# A nanobody against an actinomycete NADH-dependent flavin reductase

Target, the flavin reductase: MIELPAQEVGPDQLRAAFGCFPSGVTAVCAMVDGEPTGMAASSFTSVSMDPALVSICIQNSSRTWRQLRSLLRLGVSVLASGQDPDCRNLARPAGDRFQDVPWGQNADGSVFIEGAAAWLNCGIHTVVPAGDHAIVLLRVHELWCDAAVEPLVFHGSKFRTLAIA

Starting nanobody (VHH): QVQLVESGGGLVQAGGSLRLSCAASGFTGRILYAHWYRQAPGKEREWVAAINIIRGSTHYADSVKGRFTISRDNAKNTVYLQMNSLKPEDTAVYYCNVLAFTTDHRIEEYWGQGTQVTVSA

Modelled complex:
């Protein structure tokens, strides 16, 4: 039975509807004051080929984003199947989020997660206010990818893998 | 200090085979990705093959698919390029490129000096 939310759109209904859309999982990371800092994001989208742009949506209240948003370069890792523990570690509210995460940094301070399907070395292009979030457009300066690596998928509030149709 | 040493190049007749090696030394971390590139005289360097050391996946340029095989020996920190059914147009200097993860959490790229492959008609 489908309920139509014609006149009232509440948070629970929105979360249910948004959860129907499967997404990849990314980690957005960089060095801050000599320590790795980062966050998981499932709102990653490709945007433009020329210039090379991708986007992520970030809550305005994100403390991690406040640390990252002034940096020249951010490392974006497209997480692979089996990297859900890395995603969970990055979401921990306290402690060393990177202790059990295999990470490395470039000379520019961008940070990447080992084993990911892709690494995108990005700079902030534009930040667009969007309600309680911002759409952050990132310019891709360098990349590496391995299309044979299976992605980590998020759907129905669960981490999933792809199956051959 | 990290060094990549390519070997196995040489002169071979068309239809022949060569096996290139790329050995990493002075290295305290882990190789993540390895590539072979080549550069013929008067041409731009072109990508030939890649291997994801961690996951084992391989990728090839269309011009070498079915003839070349990239592989690894993780115990020796060595990457190989088996080149079969060689053609004169495969003549080039072949370069090893490695993306590596150091023990102090740095991602570094290394290039070898190159090894000459010459395929005679």
């Amino acid at each position: 039975m489908i309920e139509l939310p014609a006149q009232e759109v509440g948070p629970d209904q929105l979360r249910a509807a948004f959860g129907c859309f499967p997404s990849g999982v990314t980690a957005v990371c960089a060095m801050v004051d000599g320590e790795p800092t980062g966050m998981a994001a499932s709102s990653f989208t490709s945007v433009s080929m020329d210039p090379a742009l991708v986007s992520i949506c970030i809550q305005n209240s994100s403390r991690t984003w406040r640390q990252l948003r002034s940096l020249l370069r951010l490392g974006v890792s497209v997480l692979a199947s089996g990297q859900d523990p890395d995603c969970r570690n990055l979401a921990r509210p306290a402690g060393d989020r990177f202790q059990d995460v295999p990470w490395g940094q470039n000379a520019d301070g961008s940070v990447f997660i080992e084993g990911a399907a892709a690494w995108l070395n990005c700079g902030i292009h534009t930040v667009v206010p969007a309600g309680d979030h911002a759409i952050v457009l990132l310019r891709v300066h360098e990349l590496w990818c391995d299309a044979a690596v299976e992605p980590l998928v998020f759907h129905g509030s669960k981490f999933r893998t792809l199956a051959i149709a | 200090q990290v060094q990549l040493v390519e070997s196995g190049g040489g002169l071979v007749q068309a239809g022949g085979s060569l096996r290139l090696s790329c050995a990493a030394s002075g290295f305290t971390g882990r190789i993540l990705y390895a590539h072979w590139y080549r550069q013929a005289p008067g041409k731009e360097r072109e990508w030939v093959a890649a291997i994801n050391i961690i996951r084992g996946s391989t990728h090839y340029a269309d011009s070498v698919k079915g003839r070349f095989t990239i592989s690894r020996d993780n115990a020796k920190n060595t990457v190989y390029l088996q080149m079969n059914s060689l053609k004169p147009e495969d003549t080039a200097v072949y370069y090893c490129n490695v993306l590596a993860f150091t023990t102090d959490h740095r991602i570094e790229e290394y290039w070898g000096q190159g090894t000459q492959v010459t395929v005679s008609a």

The site spanned target strands carrying W103–Q105, F112, W119 and W144, with the acidic E114 and D146 in adjoining loops. The nanobody's CDR1 met E114 and the tryptophans W119 and W144, CDR2 gathered around D146, and CDR3 paired its backbone with Q105. Numbering is sequential along each chain and follows no antibody scheme. All structures and binding outcomes here were computed, and none was measured.

## The acidic loops and the tryptophans between them

The first mutant combined R30Q, Y33T and S57D. R30 had formed a salt bridge with target E114, Y33 had rested against target W144, and S57 had hydrogen-bonded to target D146. Together, the changes decreased predicted affinity, and the starting design remained the running best. No reliable pose emerged. A lost charge pair, a lost ring or an acid placed beside D146 could each have contributed.

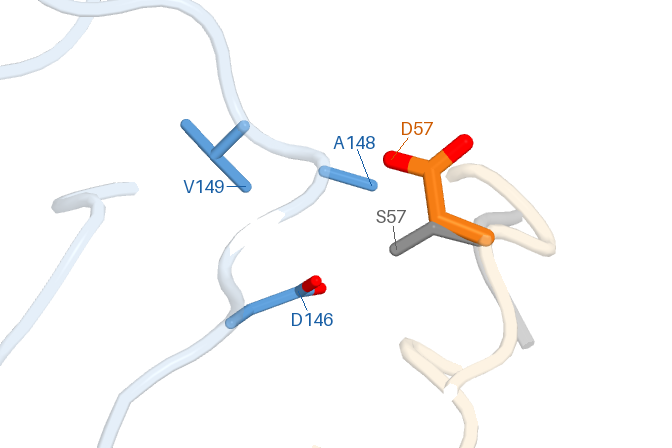
S57D near target D146, A148 and V149, with the old side chain gray, the new one orange and target residues blue. Dashes in these pictures mark polar contacts in a single prediction; the text follows the consensus of the predictions, so the two can differ.

L99R replaced a CDR3 leucine that only grazed target W119. This form was predicted to perform better than the running best and took its place. The arginine lightly touched both target W119 and W144. Such faint contacts explained little, though a positive charge may have suited this aromatic, acid-flanked surface.

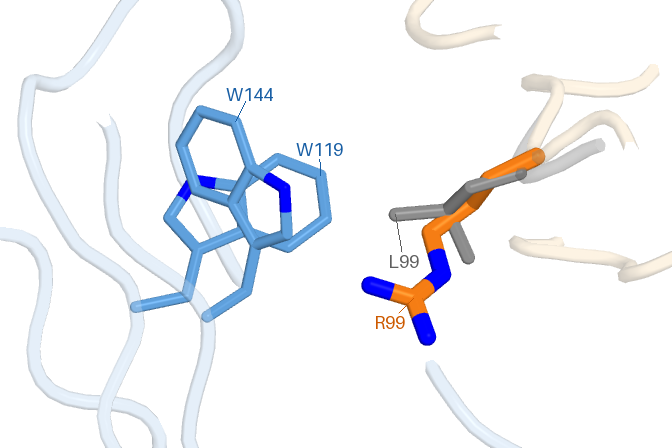
L99R beside target W119 and W144.

Next came L32Y with I54S. L32 had lain against target E114 and W119, and I54 against E114. The pair greatly helped modelled binding and was carried forward. Y32 kept the leucine's partners, while S54 hydrogen-bonded to target E114. Binder Y33 gained a hydrogen bond to target D146, and R55 traded its bond to the target's G115 backbone for one to the S81 backbone. An aromatic ring beside tryptophan and a hydroxyl beside glutamate were both plausible gains, but their shares could not be separated.

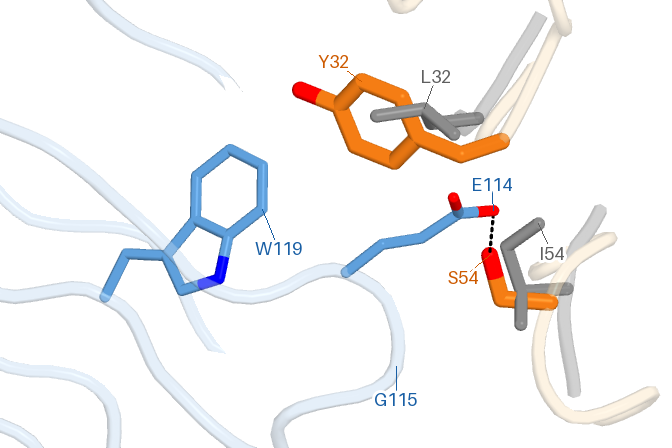
L32Y and I54S with target E114, G115 and W119.

## CDR2 and its neighbours around D146

Y33G and S57E altered two hydrogen-bond partners of target D146, of which Y33 also contacted target W144. For this mutant, predicted binding deteriorated sharply, so neither mutation was kept. It had no dependable pose. Glycine removed the ring and its hydroxyl, and glutamate probably brought like charges together.

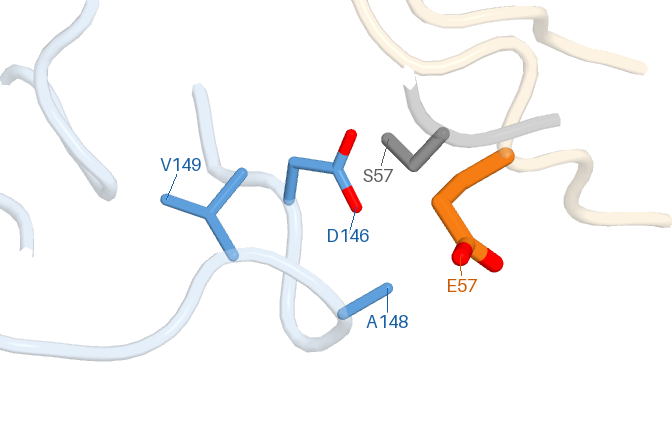
S57E near target D146, A148 and V149.

Y32L, N52W and R55Q were tried together. Y32 had covered target E114 and W119, N52 had bonded to target D146, and R55 had reached the target's S81 backbone, G115 and V149. The mutant behaved as a badly compromised binder in the prediction and was dropped. No pose was convincing. Tryptophan may have crowded D146, but the other two mutations confounded that reading.

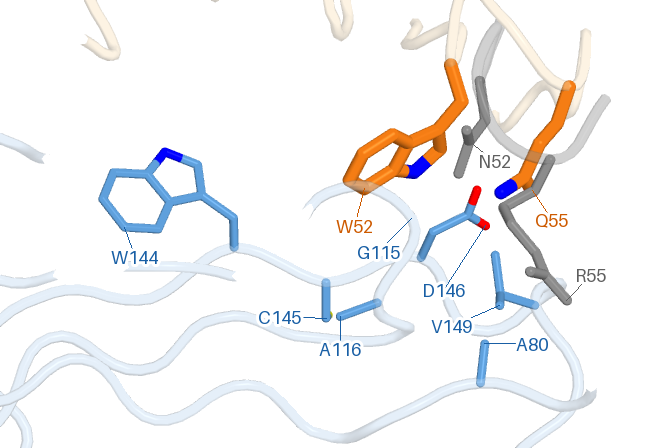
R55Q and N52W among target A80, G115, W144, D146 and V149.

R55G alone removed the side chain that bonded to the target's S81 backbone and lay along G115 and V149. This mutant was a far worse predicted binder than the running best, which stood. Its placement was uncertain, perhaps because nothing else in this version of CDR2 supplied the arginine's reach.

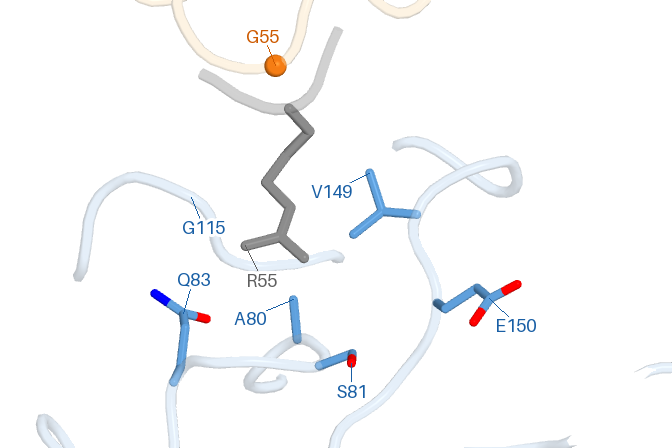
R55G laid onto the earlier design's pose, near target S81, G115 and V149.

N52S shortened a hydrogen-bond partner of target D146. The change greatly decreased computed affinity and was set aside. S52 only brushed D146, binder S54 lost its bond to target E114, and R55 regained one to the target's G115 backbone. With the loop seated this way, serine seemed too short to replace asparagine.

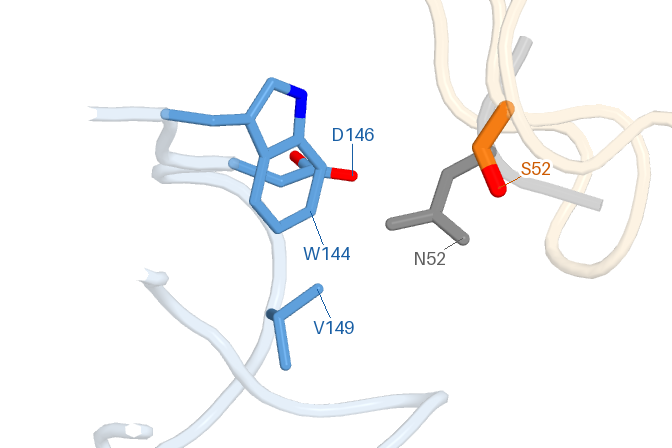
N52S with target W144, D146 and V149.

R55L removed the arginine spanning target S81, G115 and V149, while F101V removed a ring lying over target W103, G104, E114 and W119. This form was predicted to perform far worse than the running best and was discarded. L55 retained only target V149 and V101 only target E114, and the bond from binder S54 to E114 disappeared. Both smaller side chains apparently left surface uncovered.

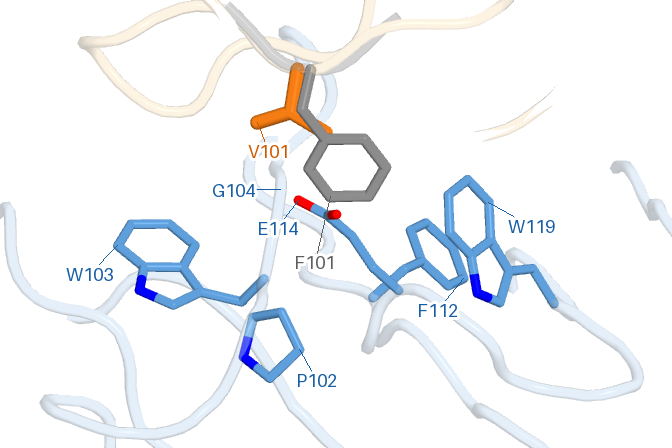
F101V over target W103, G104, F112, E114 and W119.

## The strand edge at W103–Q105

H59Q and H105Y replaced two histidines. H59 had bonded to target D146. H105 had rested on target W103, bonded to its backbone and paired main chains with target Q105. The combination severely hurt modelled binding and was not retained. Without a trustworthy pose, the loss could not be assigned to either end of the interface.

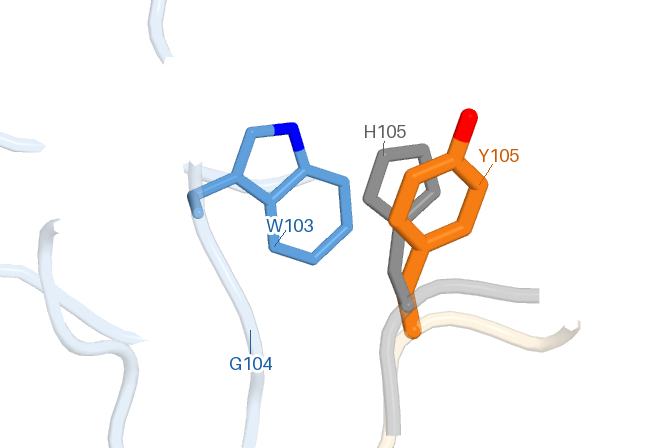
H105Y beside target W103 and G104.

H105Y was then paired with R106S, changing the histidine at target W103 and an arginine that scarcely met target Q105. Predicted binding deteriorated steeply, and the running best was unchanged. Again no pose was credible. The shared H105Y was the natural suspect, since tyrosine could not place a donor where histidine did, but it was not isolated.

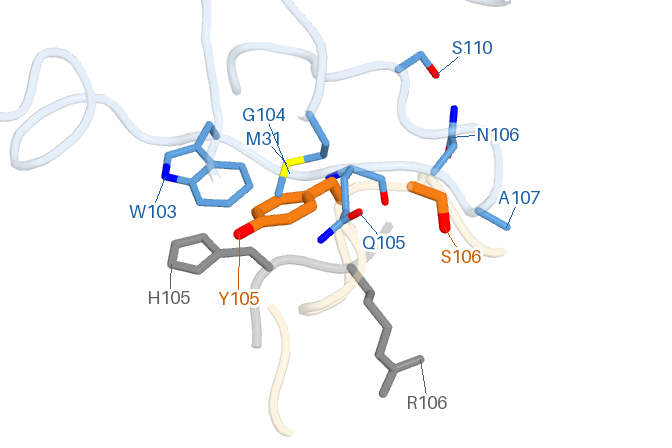
H105Y and R106S laid onto the earlier design's pose, along target W103, G104, Q105 and N106.

## The rim around E114 and G115

R55S put a short hydroxyl side chain in place of the arginine contacting target S81, G115 and V149. The mutant behaved as a much weaker predicted binder and was left behind. It lacked a reliable pose. As with glycine, the likely problem was that this loop had no other long side chain to bridge the gap.

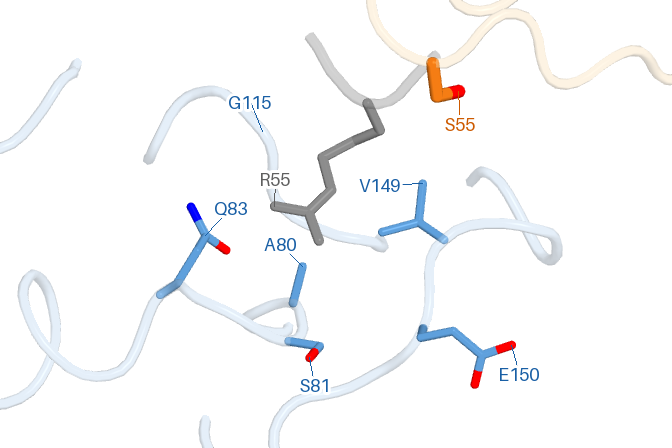
R55S near target S81, G115 and V149.

R30N and H59G removed the salt-bridge partner of target E114 and a hydrogen-bond partner of target D146. This mutant was expected to bind far worse than the running best and was not kept. It could not be placed with confidence. Weakening the hold on both acids at once was a plausible cause.

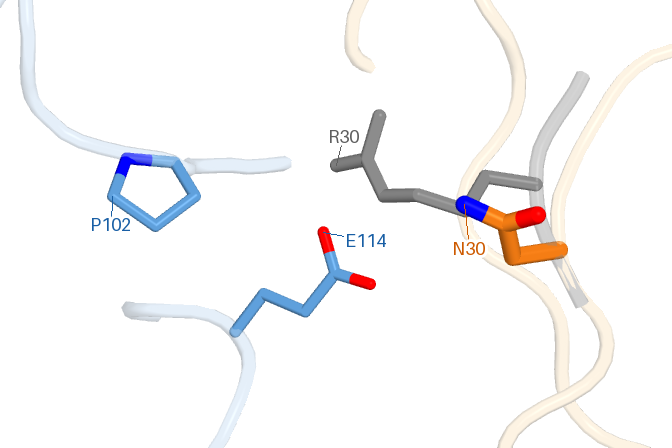
R30N near target P102 and E114.

Y32R exchanged the ring lying against target E114 and W119 for a positive charge. It sharply decreased predicted affinity, so tyrosine stayed. R32 formed a salt bridge with target E114 but left W119, which binder Y33 now touched. The Y33 bond to target D146, the S54 bond to target E114 and the R55 packing against target G115 were all lost. The new charge pair apparently did not repay that disruption.

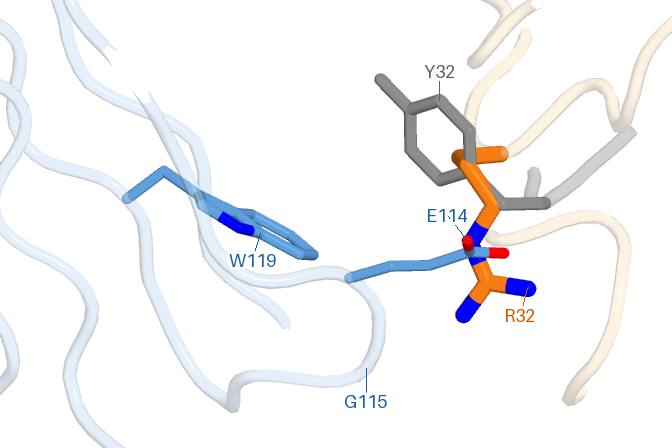
Y32R with target E114, G115 and W119.

## Across the strands and the G115 and D146 loops

Y33R, H105M and I107L came together. Y33 had contacted target W144 and D146, and H105 target W103 and Q105. I107 had paired backbones with target Q105 and nestled against G104, F112 and W119. This form performed far worse than the running best in the prediction and was dropped. No pose was dependable. Two rings were gone, as was the β-branching that favors strand geometry, and any of these losses may have mattered.

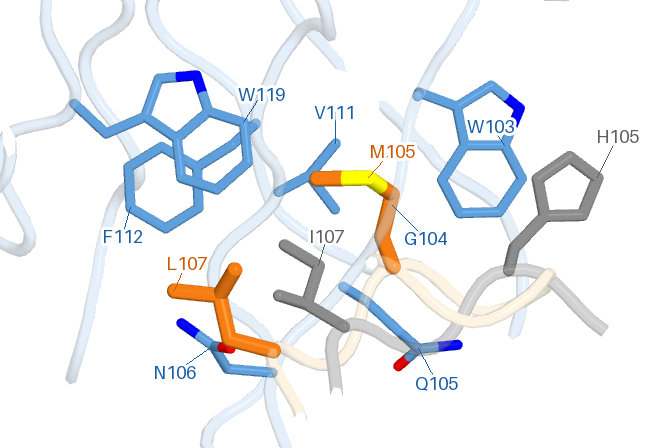
I107L and H105M laid onto the earlier design's pose, near target W103, Q105, F112 and W119.

N52I and S54G removed side chains that hydrogen-bonded to target D146 and E114, respectively. The pair badly hurt computed binding and was not adopted. No convincing pose was found. Neither replacement offered a side-chain donor, which probably suited the acids poorly.

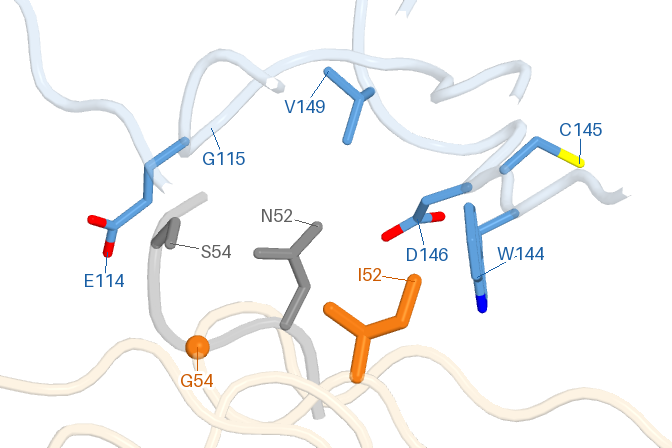
N52I and S54G near target E114, G115, D146 and V149.

N52S, S54K and R55G recast CDR2, where N52 had bonded to target D146, S54 to target E114, and R55 to the target's S81 backbone while lying against G115 and V149. Predicted binding improved, and this mutant became the running best.

The pose shifted. K54 bonded to the target's G115 backbone and lay against V149, much as R55 had in the starting design. S52 and the G55 backbone both bonded to target D146, and S57 packed against it. Binder Y33 moved its hydrogen bond from target D146 to the C145 backbone, H59 lost its bond to D146, and Y32 left target E114. N52S and R55G had each been strongly unfavorable alone. Lysine probably took over the arginine's role and let the smaller residues close around D146, although S54K was not tested by itself.

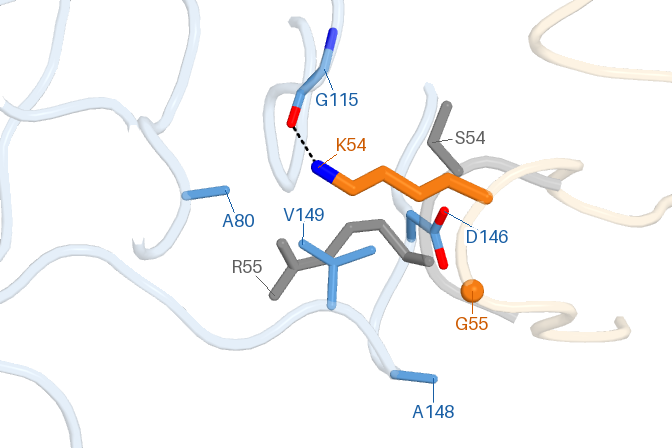
R55G and S54K near target G115, D146 and V149, with the old binder laid onto the new pose.

Y32E replaced the tyrosine that now rested on target W119. The mutant behaved as a severely compromised binder in the model and was discarded. Its pose was unresolved. Glutamate gave up the ring, as arginine had, and may also have been repelled by target E114.

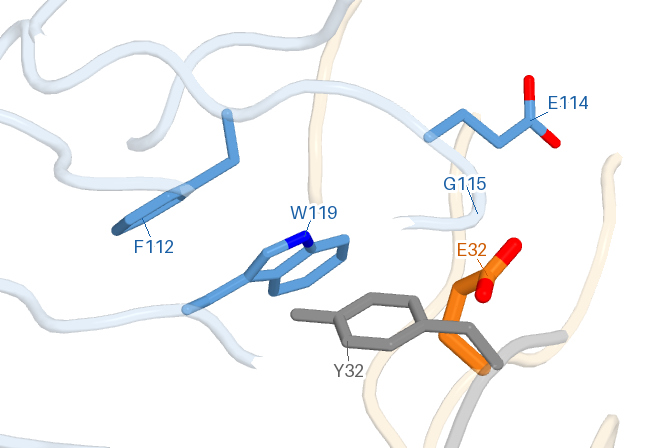
Y32E near target F112, E114 and W119.

S57A, F101L and R106G were combined. S57 had bonded to target D146 and the A147 and A148 backbones. F101 had covered target W103, G104 and F112–E114, while R106 only skimmed target G104 and Q105. This mutant was a far worse predicted binder than the running best and was not kept. No reliable pose remained. The lost hydroxyl, the lost ring and a more flexible CDR3 were all possible causes.

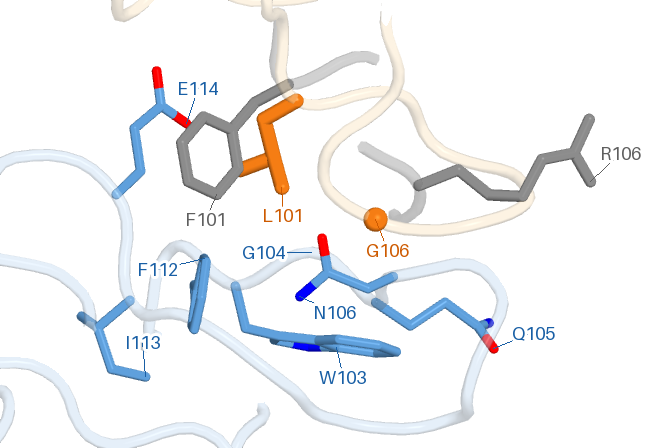
F101L and R106G laid onto the earlier design's pose, along target W103–N106 and F112–E114.

## The resulting interface

The best design overall was the N52S, S54K, R55G mutant, which differed from the start by L32Y, N52S, I54K, R55G and L99R.

Its sequence: QVQLVESGGGLVQAGGSLRLSCAASGFTGRIYYAHWYRQAPGKEREWVAAISIKGGSTHYADSVKGRFTISRDNAKNTVYLQMNSLKPEDTAVYYCNVRAFTTDHRIEEYWGQGTQVTVSA

It was predicted to bind far better than the start, with a confidently modelled interface in which R99 now bonded to target N106 and lay against target W144.

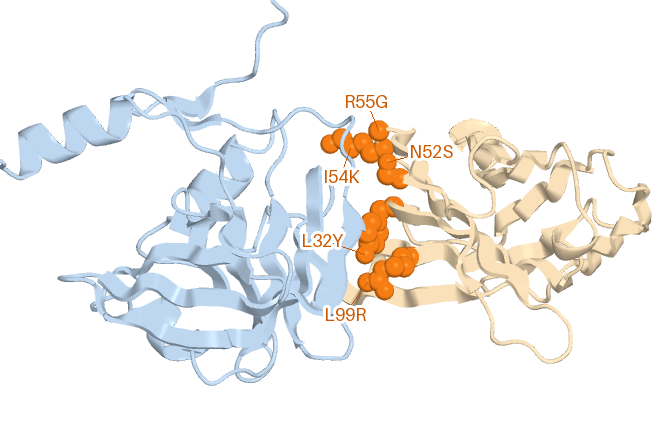
The whole final complex, with the target pale blue, the binder pale orange and side chains that differ from the start as orange spheres.

The predictions favored aromatic cover for the target's strands: binder Y32 on W119, Y33 on W144 and F101 across W103, G104 and F112. They also favored keeping binder H105 and I107 paired with the target's Q105 backbone, R30 beside target E114 and arginine at binder position 99. Of these positions, only 32 and 99 were tested singly.

Around target D146, the favored arrangement was compact hydrogen-bond donors, namely binder S52, S57 and the G55 backbone. CDR2 also appeared to need a long, basic side chain reaching target G115 and V149, supplied either by R55 with N52 or by K54 with S52 and G55. The predictions argued against removing that reach without a replacement, putting either charge at binder position 32, adding acids near target D146, or shrinking the interface's aromatic rings.